Mutations in an antibody Fv against Arabidopsis MED18

The target is Mediator of RNA polymerase II transcription subunit 18 (MED18) from Arabidopsis thaliana.

Target sequence: MSMECVVQGIIETQHVEALEILLQGLCGVQRERLRVHELCLRSGPNLGVVSSEVRLLCDLDQPEPTWTVKHVGGAMRGAGADQISVLVRNMIESKVSKNALRMFYALGYKLDHELLKVGFAFHFQRTAHISVSVSSVNKMPKVHAIDEAVPVTPGMQIVDVTAPATSENYSEVAAAVSSFCEFLAPLVHLSKPSISTGVVPTAAAAAASLMSDGGGTTL

Starting Fv, with heavy chain (HC) and light chain (LC) each numbered sequentially: VH: QVQLVQSGAEVKKPGASVKVSCKASGYTFGMYAMNWMRQAPGQGLEWMGMINAQTGNPKYADKFQGRVTFTLDTSISTAYMELSRLRSDDTAVYYCARDDFLSDYFDYWGQGTLVTVSS VL: DVVMTQSPLSLPVTLGQPASISCRSSQSLVYSDGNTWLHWYLQKPGQSPQLLIYKVSNRDSGVPDRFSGSGSGTDFTLKISRVEAEDVGVYYCMQDTEVPYTFGQGTKLEIK

In silico complex, binder last:
Amino acid sequence: MSMECVVQGIIETQHVEALEILLQGLCGVQRERLRVHELCLRSGPNLGVVSSEVRLLCDLDQPEPTWTVKHVGGAMRGAGADQISVLVRNMIESKVSKNALRMFYALGYKLDHELLKVGFAFHFQRTAHISVSVSSVNKMPKVHAIDEAVPVTPGMQIVDVTAPATSENYSEVAAAVSSFCEFLAPLVHLSKPSISTGVVPTAAAAAASLMSDGGGTTL
Amino acid sequence: QVQLVQSGAEVKKPGASVKVSCKASGYTFGMYAMNWMRQAPGQGLEWMGMINAQTGNPKYADKFQGRVTFTLDTSISTAYMELSRLRSDDTAVYYCARDDFLSDYFDYWGQGTLVTVSS
Amino acid sequence: DVVMTQSPLSLPVTLGQPASISCRSSQSLVYSDGNTWLHWYLQKPGQSPQLLIYKVSNRDSGVPDRFSGSGSGTDFTLKISRVEAEDVGVYYCMQDTEVPYTFGQGTKLEIK
Repeated sequence: MSMECVVQGIIETQHVEALEILLQGLCGVQRERLRVHELCLRSGPNLGVVSSEVRLLCDLDQPEPTWTVKHVGGAMRGAGADQISVLVRNMIESKVSKNALRMFYALGYKLDHELLKVGFAFHFQRTAHISVSVSSVNKMPKVHAIDEAVPVTPGMQIVDVTAPATSENYSEVAAAVSSFCEFLAPLVHLSKPSISTGVVPTAAAAAASLMSDGGGTTL
Repeated sequence: QVQLVQSGAEVKKPGASVKVSCKASGYTFGMYAMNWMRQAPGQGLEWMGMINAQTGNPKYADKFQGRVTFTLDTSISTAYMELSRLRSDDTAVYYCARDDFLSDYFDYWGQGTLVTVSS
Repeated sequence: DVVMTQSPLSLPVTLGQPASISCRSSQSLVYSDGNTWLHWYLQKPGQSPQLLIYKVSNRDSGVPDRFSGSGSGTDFTLKISRVEAEDVGVYYCMQDTEVPYTFGQGTKLEIK
């Protein structure tokens, strides 16, 4: 079963350079530029007991834009989840063609929201494959109007830490992610994203939740 | 086929401890949580807590916190429940049951272990 | 703690007749993921409990279709369309939306 471990936080834009330097020092690998159009689709009302979330990601930092689909499933919950500091959830990721959006609409999915994420990422190979992204999250005032995107949270950026996992190793991956987050703790507080309204939160909803709950940047 | 086989009945005096085993077979032990319930004679079911079989991390119901300990021996796919400082009202049938930590319902149960506490 | 209240506590039924068991929770069982984490178990005489219905209305594998579950929020019902002799036992509703997980008191189904 394909899964992922996730933590999120926010950081003030003025502190992003310090975080980038820290990440560069921790890894020594090249940073990646991040410019991704993210479309979050949800199954329509009453299509089942549990709504599911599909994210279509278009990497705009390529000569030819490439598309990825993430099918995000159920998250670990209950008594067991309370003792794990990261979100563990089912997730399947595949490369797809640009026609995937039309296909999901035909299957009864509806666009919940869309975002443009702009920033950078680092990838670490330790006991787990850890990806860290730092991005401004931007919304479009008009559907698909990427050139008109405006920040959702001006002056703040989202820090996403993710690692692929399986049902057989998620505890080792979760521990690796938690240990990694300790290295970032001087600059950013990372915690598991909250689940609200019965669906896995998007980056924009996560930013709003983290700001209201006091999560985010520690300086 | 999934099977949870518990240790045999026990008779204990007040103040003693009891350790009940639950041996799992027919599935990957670390992919599920092990829950412990008890049922006093003529009474309903009570959840005592759970242990994540992959991490070994337990969660105890507040009522039992400080008296109960859950442990694992993953090499033999076995979970243990130890209850200390026994009282007469701890007389019950004790059950283990597994759950899928994503779904959280108890799909397979052990046969139960009667623990009798009497002076 | 979430209190689960079943009624009736004793349910004598004639073979072949329908039976209905109510379960009410002290608070909503709808979790933030949109699921309602309410389950039904049957404990036959001398046996351990067995899962019948999970998440309100989903029958476990091998459970006959004469068993059905319904309800929402705080109010839930288990129905047996035609009671058979093998259905004798104690029925429990159970919630795991909130820790600690809690069971109803049980409903003892007996044949008249």

All structures and binding changes here are computed predictions, not measurements.

1. The first design mutates HC asparagine 57 to tyrosine in CDR-H2, where the asparagine only grazes target Gln83. The predicted binding verdict: slightly improved, making this the current lead. The tyrosine also just brushes Gln83, while HC Asp104 gains a hydrogen bond to the backbone of target Gly78, so the small benefit may be indirect.

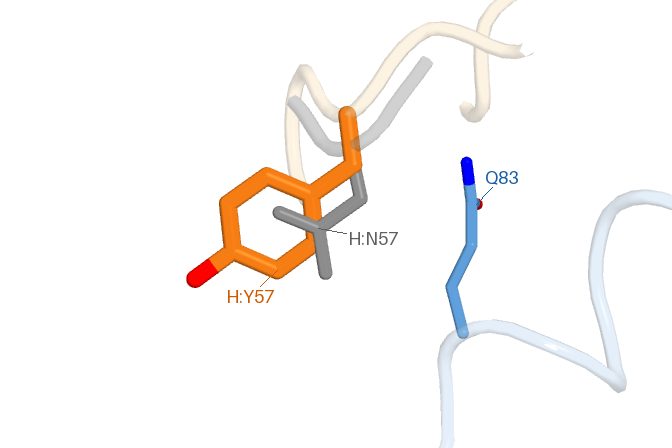
HC asparagine 57 to tyrosine, with the old side chain in gray, the new one in orange and target Gln83 in blue. The close-ups each come from a single predicted structure, whose polar contacts are dashed; a bond that most other predictions lack is treated as absent in the text.

2. Next comes LC serine 32 to tyrosine in CDR-L1, where the serine lightly touches target Ile195, Ser196 and Thr197. In terms of predicted binding, this is a step backward from the current lead, and the serine stays. The ring rests on target Ser196 and other contacts form, but HC Trp47 and Met50 lose their packing on target Ala79 and Gly80 respectively, and the bond to Gly78 goes. The added bulk may shift the Fv against that loop.

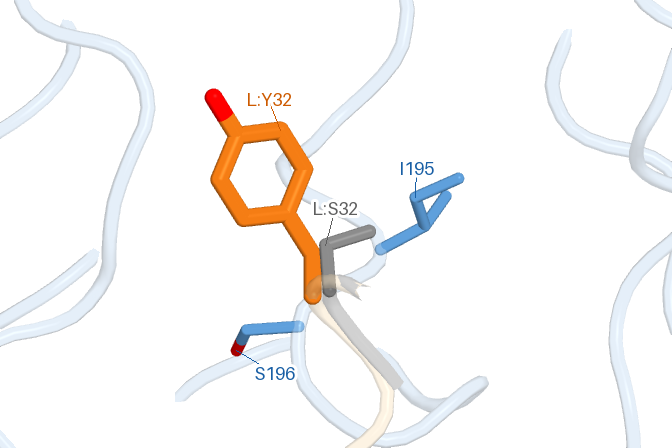
LC serine 32 to tyrosine, with target Ile195 and Ser196.

3. Let's talk about LC serine 32 to glutamate, at the same lightly engaged spot beside target Ile195. It is predicted to help binding slightly and is carried forward. The glutamate packs against Ile195, although the bond from HC Asp104 to target Gly78 is again lost. A flexible, acidic side chain may fit this edge more easily than an aromatic ring.

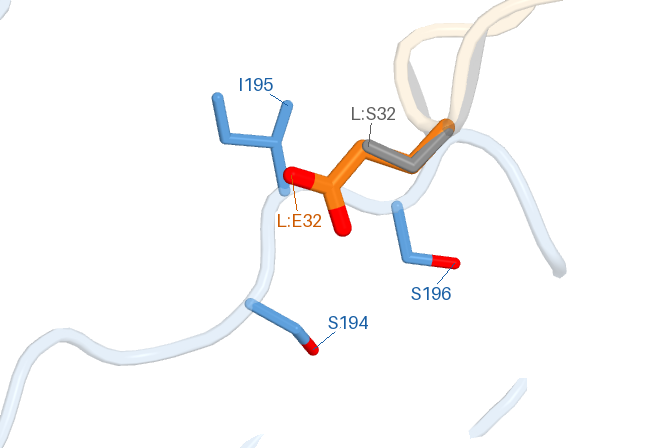
LC serine 32 to glutamate, with target Ser194, Ile195 and Ser196.

4. This design changes LC tyrosine 101 to arginine in CDR-L3, where the tyrosine hydrogen-bonds to the backbone of target Ala79. The computed verdict on binding: much worsened, so the current lead stands. The Fv cannot be placed reliably, leaving the arginine's contacts unknown. A positive charge may be unwelcome against a target loop that already carries Arg77, and losing the ring and its hydroxyl could add to the cost.

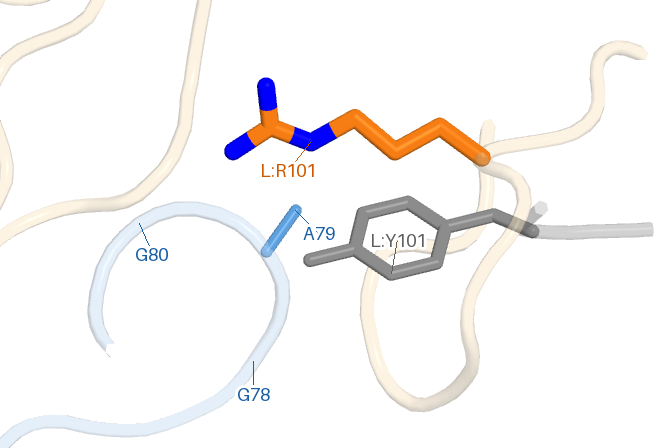
LC tyrosine 101 to arginine, with target Gly78, Ala79 and Gly80.

5. LC aspartate 33 to serine alters a CDR-L1 residue that makes only glancing contact with target Arg77, Ile195 and Thr197. For modelled binding, it is a large step backward from the current lead, and it is dropped. No dependable binding arrangement emerges. Such light contacts do not explain so large a loss, though the aspartate may help balance the charge of Arg77 or hold its own loop in shape.

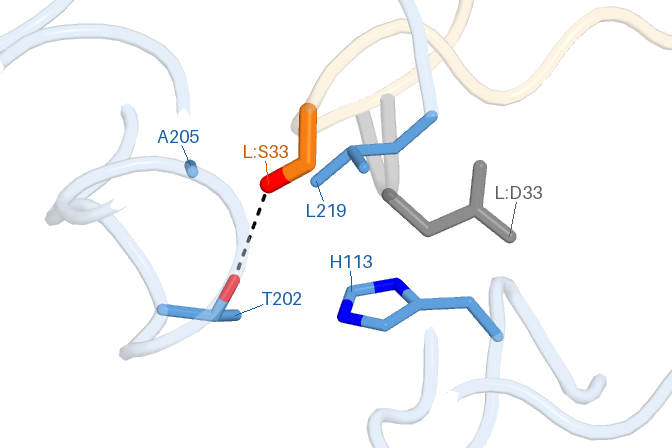
LC aspartate 33 to serine, with the old binder overlaid on the new pose and target His113, Thr202, Ala205 and Leu219 drawn.

6. Consider HC glycine 30 to methionine in CDR-H1, where the glycine has no consistent contact with the target. It leaves predicted binding about the same and is not kept. The methionine lies against target Glu168, while HC Phe101 trades target Met3 for Ser167. A side chain here can reach the target, but nonpolar contact with an acidic residue apparently offers little.

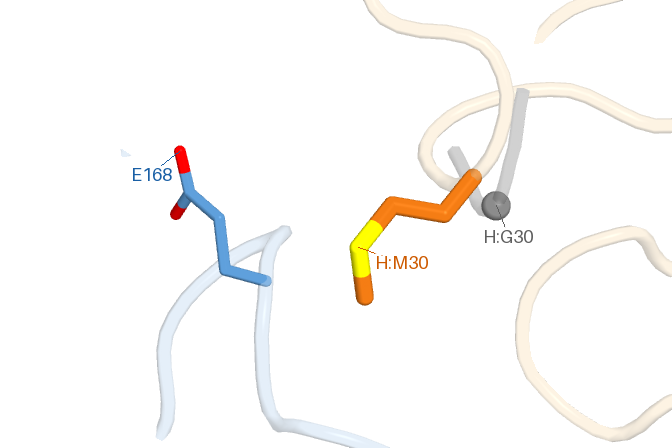
HC glycine 30 to methionine, with target Glu168.

7. In CDR-H2, the mutation is HC glutamine 54 to isoleucine. The glutamine hydrogen-bonds to the backbone of target Ser167, Tyr170 and Ser171 and to the Ser171 hydroxyl, and it packs against Tyr170 and Ser171. The predicted verdict: binding is far worse, and the glutamine stays. The complex is too uncertain to read contacts from. Isoleucine is branched and its side chain cannot hydrogen-bond, so it probably leaves those target groups without a partner.

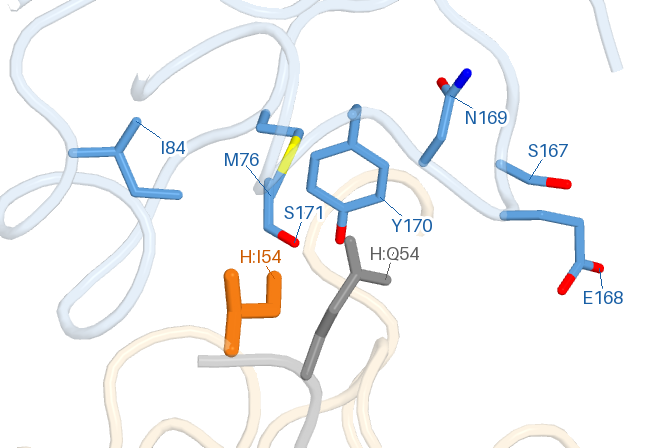
HC glutamine 54 to isoleucine, with target Met76, Ile84 and Ser167 through Ser171.

8. HC glutamine 54 to methionine replaces the same hydrogen-bonding residue with an unbranched one of similar length. In terms of expected binding, this is a long step back from the current lead, which is retained. Again the placement of the Fv is unreliable. Since methionine roughly preserves the reach and flexibility, the amide itself is probably what matters.

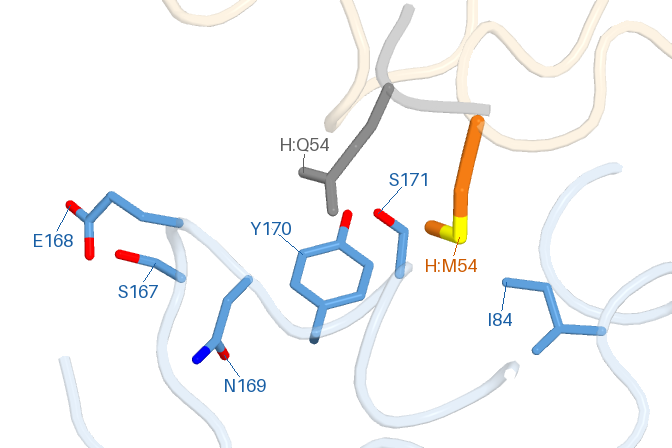
HC glutamine 54 to methionine, with target Ile84 and Ser167 through Ser171.

9. Let's turn to HC glycine 30 to arginine, at the CDR-H1 position that has no steady partner on the target. It is predicted to help binding, and this design becomes the current lead. The arginine hydrogen-bonds to the backbone of target Glu168 and forms a salt bridge with target Glu172. Methionine also reaches this acidic patch, without benefit, so charge and hydrogen bonding likely count for more than length.

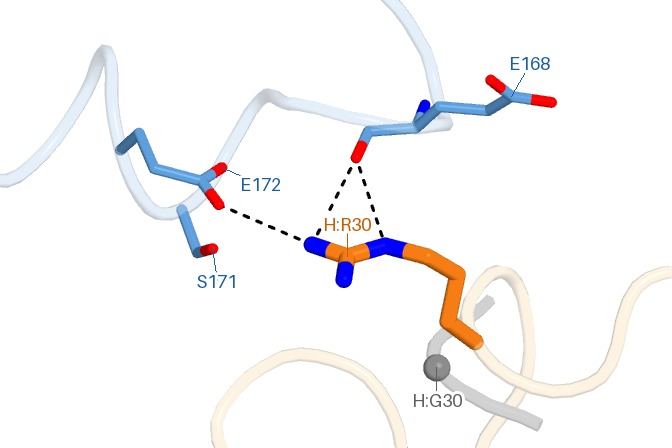
HC glycine 30 to arginine, with target Glu168, Ser171 and Glu172.

10. Next door, HC methionine 31 to glutamine changes a residue that sits against target Ser167 and Glu168. The modelled binding verdict: steady, so the methionine remains. Glutamine keeps that packing and hydrogen-bonds to both residues, and the backbone of LC Asp33 gains a bond to target Thr197. The new bonds may only repay the cost of taking these polar groups away from water.

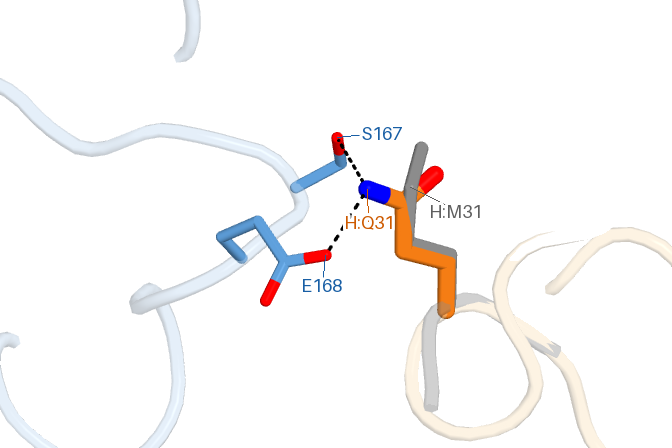
HC methionine 31 to glutamine, with target Ser167 and Glu168.

11. HC methionine 31 to glutamate puts an acid where the methionine meets target Ser167 and Glu168. In terms of predicted binding, it is an improvement over the current lead and takes its place. The glutamate preserves the packing and hydrogen-bonds to Ser167, but brings its negative charge close to Glu168. The contacts do not explain why it does better than glutamine, although neighbouring HC Arg30 could soften the repulsion.

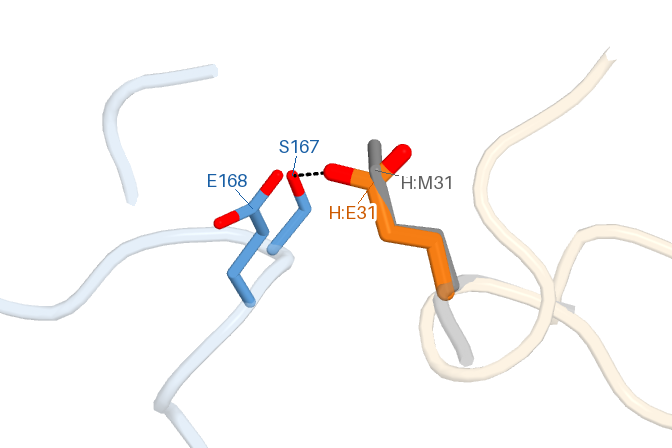
HC methionine 31 to glutamate, with target Ser167 and Glu168.

12. Take HC glutamine 54 to phenylalanine. In the current lead, the glutamine keeps its hydrogen bonds to target Ser167, Tyr170 and Ser171, and its packing extends to Asn169. The mutation is predicted to hurt binding badly and is discarded. It yields no trustworthy pose. Branched, flexible and aromatic replacements all fare poorly, which points to loss of the polar amide as the shared cause.

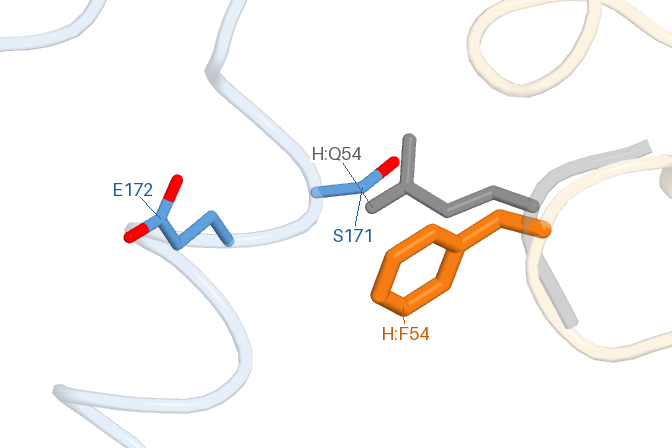
HC glutamine 54 to phenylalanine, with the old binder overlaid on the new pose and target Ser171 and Glu172 drawn.

13. Back in CDR-L1, LC tyrosine 31 to aspartate swaps a ring that lies against target Arg77 for a short acid. The computed binding verdict: worsened, and the tyrosine is kept. The aspartate finds no stable contact. LC Glu32 gains hydrogen bonds to target Ser194 and Ile195, but HC Trp47 and Met50 lose their packing on target Ala79 and Gly80. Arg77 seems to need a broad surface here, which an opposite charge with so little reach cannot replace.

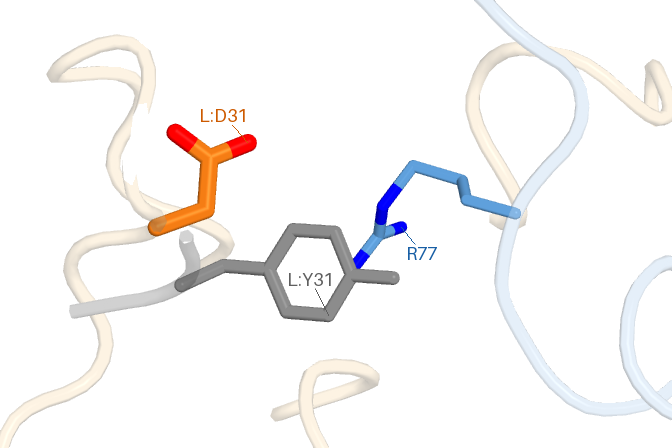
LC tyrosine 31 to aspartate, with target Arg77.

14. HC methionine 50 to tryptophan changes a CDR-H2 residue that rests on target Ala79 and Gly80. For predicted binding, this is an improvement over the current lead, and it is carried forward. The indole spans target Gly78, Ala79 and Asp82. HC Asn52 gains a hydrogen bond to the Ala79 backbone, and HC Phe101 and Leu102 pick up target Gly80 and Met1 respectively. In exchange, HC Trp47 and Lys59 leave Ala79, and HC Pro58 loses its backbone bond to target Gln83. The broad ring probably gives this loop of small residues a better seat.

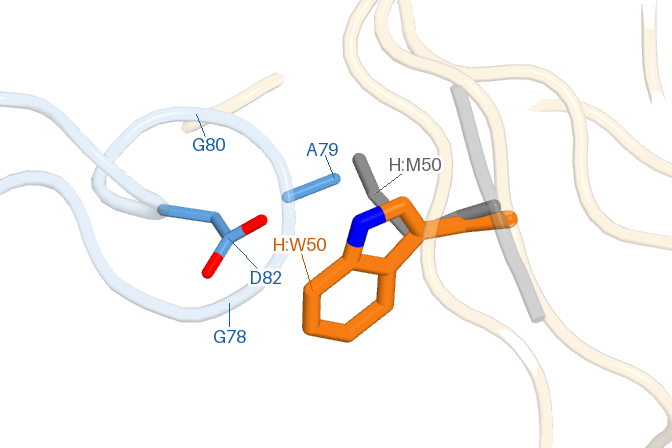
HC methionine 50 to tryptophan, with target Gly78, Ala79, Gly80 and Asp82.

15. Let's look at HC threonine 55 to histidine in CDR-H2, where the threonine skims target Ile84, Tyr170 and Ser171. It hardly changes expected binding, so the current lead holds. The histidine hydrogen-bonds to the backbone of target Asp82 and packs against Ile84. HC Trp50 and LC Tyr31 also gain contacts, but HC Leu102 comes away from target Met1 and Ala75. The gains and losses may cancel.

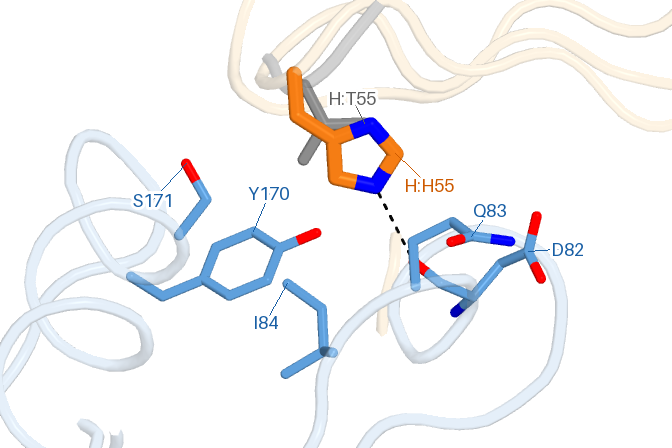
HC threonine 55 to histidine, with target Asp82, Gln83, Ile84, Tyr170 and Ser171.

16. LC glutamate 32 to aspartate shortens a side chain that, in the current lead, only brushes target Ile195 and Ser196. The predicted binding verdict: steady, and the glutamate stays. The aspartate touches the same residues just as lightly. LC Tyr31 gains packing on Ile195, while some HC contacts drop out, including the salt bridge from HC Arg30 to target Glu172. Either acid seems acceptable here, and that bridge may not be the whole of the arginine's value.

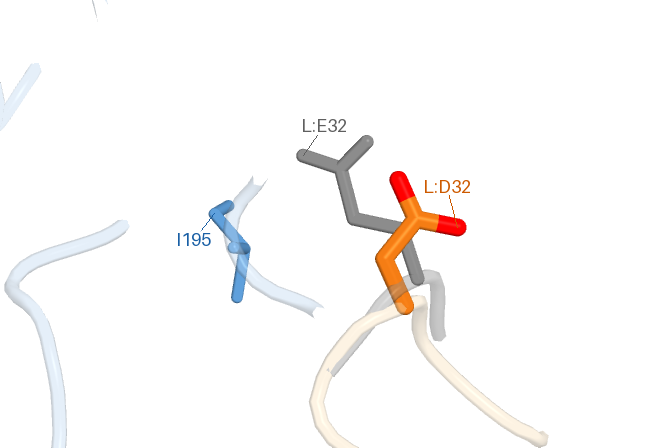
LC glutamate 32 to aspartate, with target Ile195.

The best of the series is design 14, predicted to bind far better than the starting Fv, with a confidently modelled interface. It combines HC glycine 30 to arginine, HC methionine 31 to glutamate, HC methionine 50 to tryptophan, HC asparagine 57 to tyrosine and LC serine 32 to glutamate.

Its sequence: VH: QVQLVQSGAEVKKPGASVKVSCKASGYTFREYAMNWMRQAPGQGLEWMGWINAQTGYPKYADKFQGRVTFTLDTSISTAYMELSRLRSDDTAVYYCARDDFLSDYFDYWGQGTLVTVSS VL: DVVMTQSPLSLPVTLGQPASISCRSSQSLVYEDGNTWLHWYLQKPGQSPQLLIYKVSNRDSGVPDRFSGSGSGTDFTLKISRVEAEDVGVYYCMQDTEVPYTFGQGTKLEIK

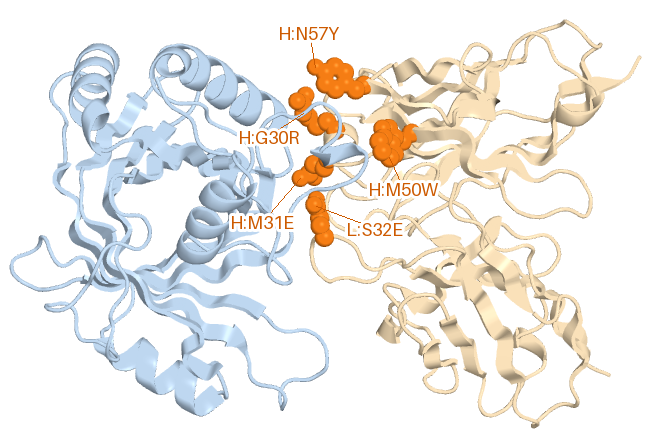
The whole final complex, with the target in pale blue, the binder in pale orange and side chains that differ from the start as orange spheres.

The predictions favor a binder that holds two stretches of MED18. Around target Arg77, they favor aromatic packing from LC Tyr31 and Trp37, with salt bridges from HC Asp104 and LC Asp96. Just beyond it, target Gly78, Ala79 and Asp82 suit a broad ring at HC 50, while HC Asn52 bonds to the Ala79 backbone and HC Phe101 and Leu102 cover the nonpolar surface around target Met76. Of these binder positions, only LC 31 and HC 50 are tested by mutation; the rest are read from the modelled contacts.

Along target Ser167 to Glu172, the predictions favor glutamine at HC 54 to hydrogen-bond with the backbone, arginine at HC 30 to meet the acidic patch and, for less clear reasons, glutamate at HC 31. Tyrosine at HC 57 and an acid at LC 32 add a little.

They most strongly disfavor nonpolar residues at HC 54, arginine in place of LC Tyr101 and serine in place of LC Asp33, with smaller penalties for aspartate at LC 31 and tyrosine at LC 32. Extra contacts alone do not ensure better predicted binding, and a residue that scarcely meets the target can still be costly to replace.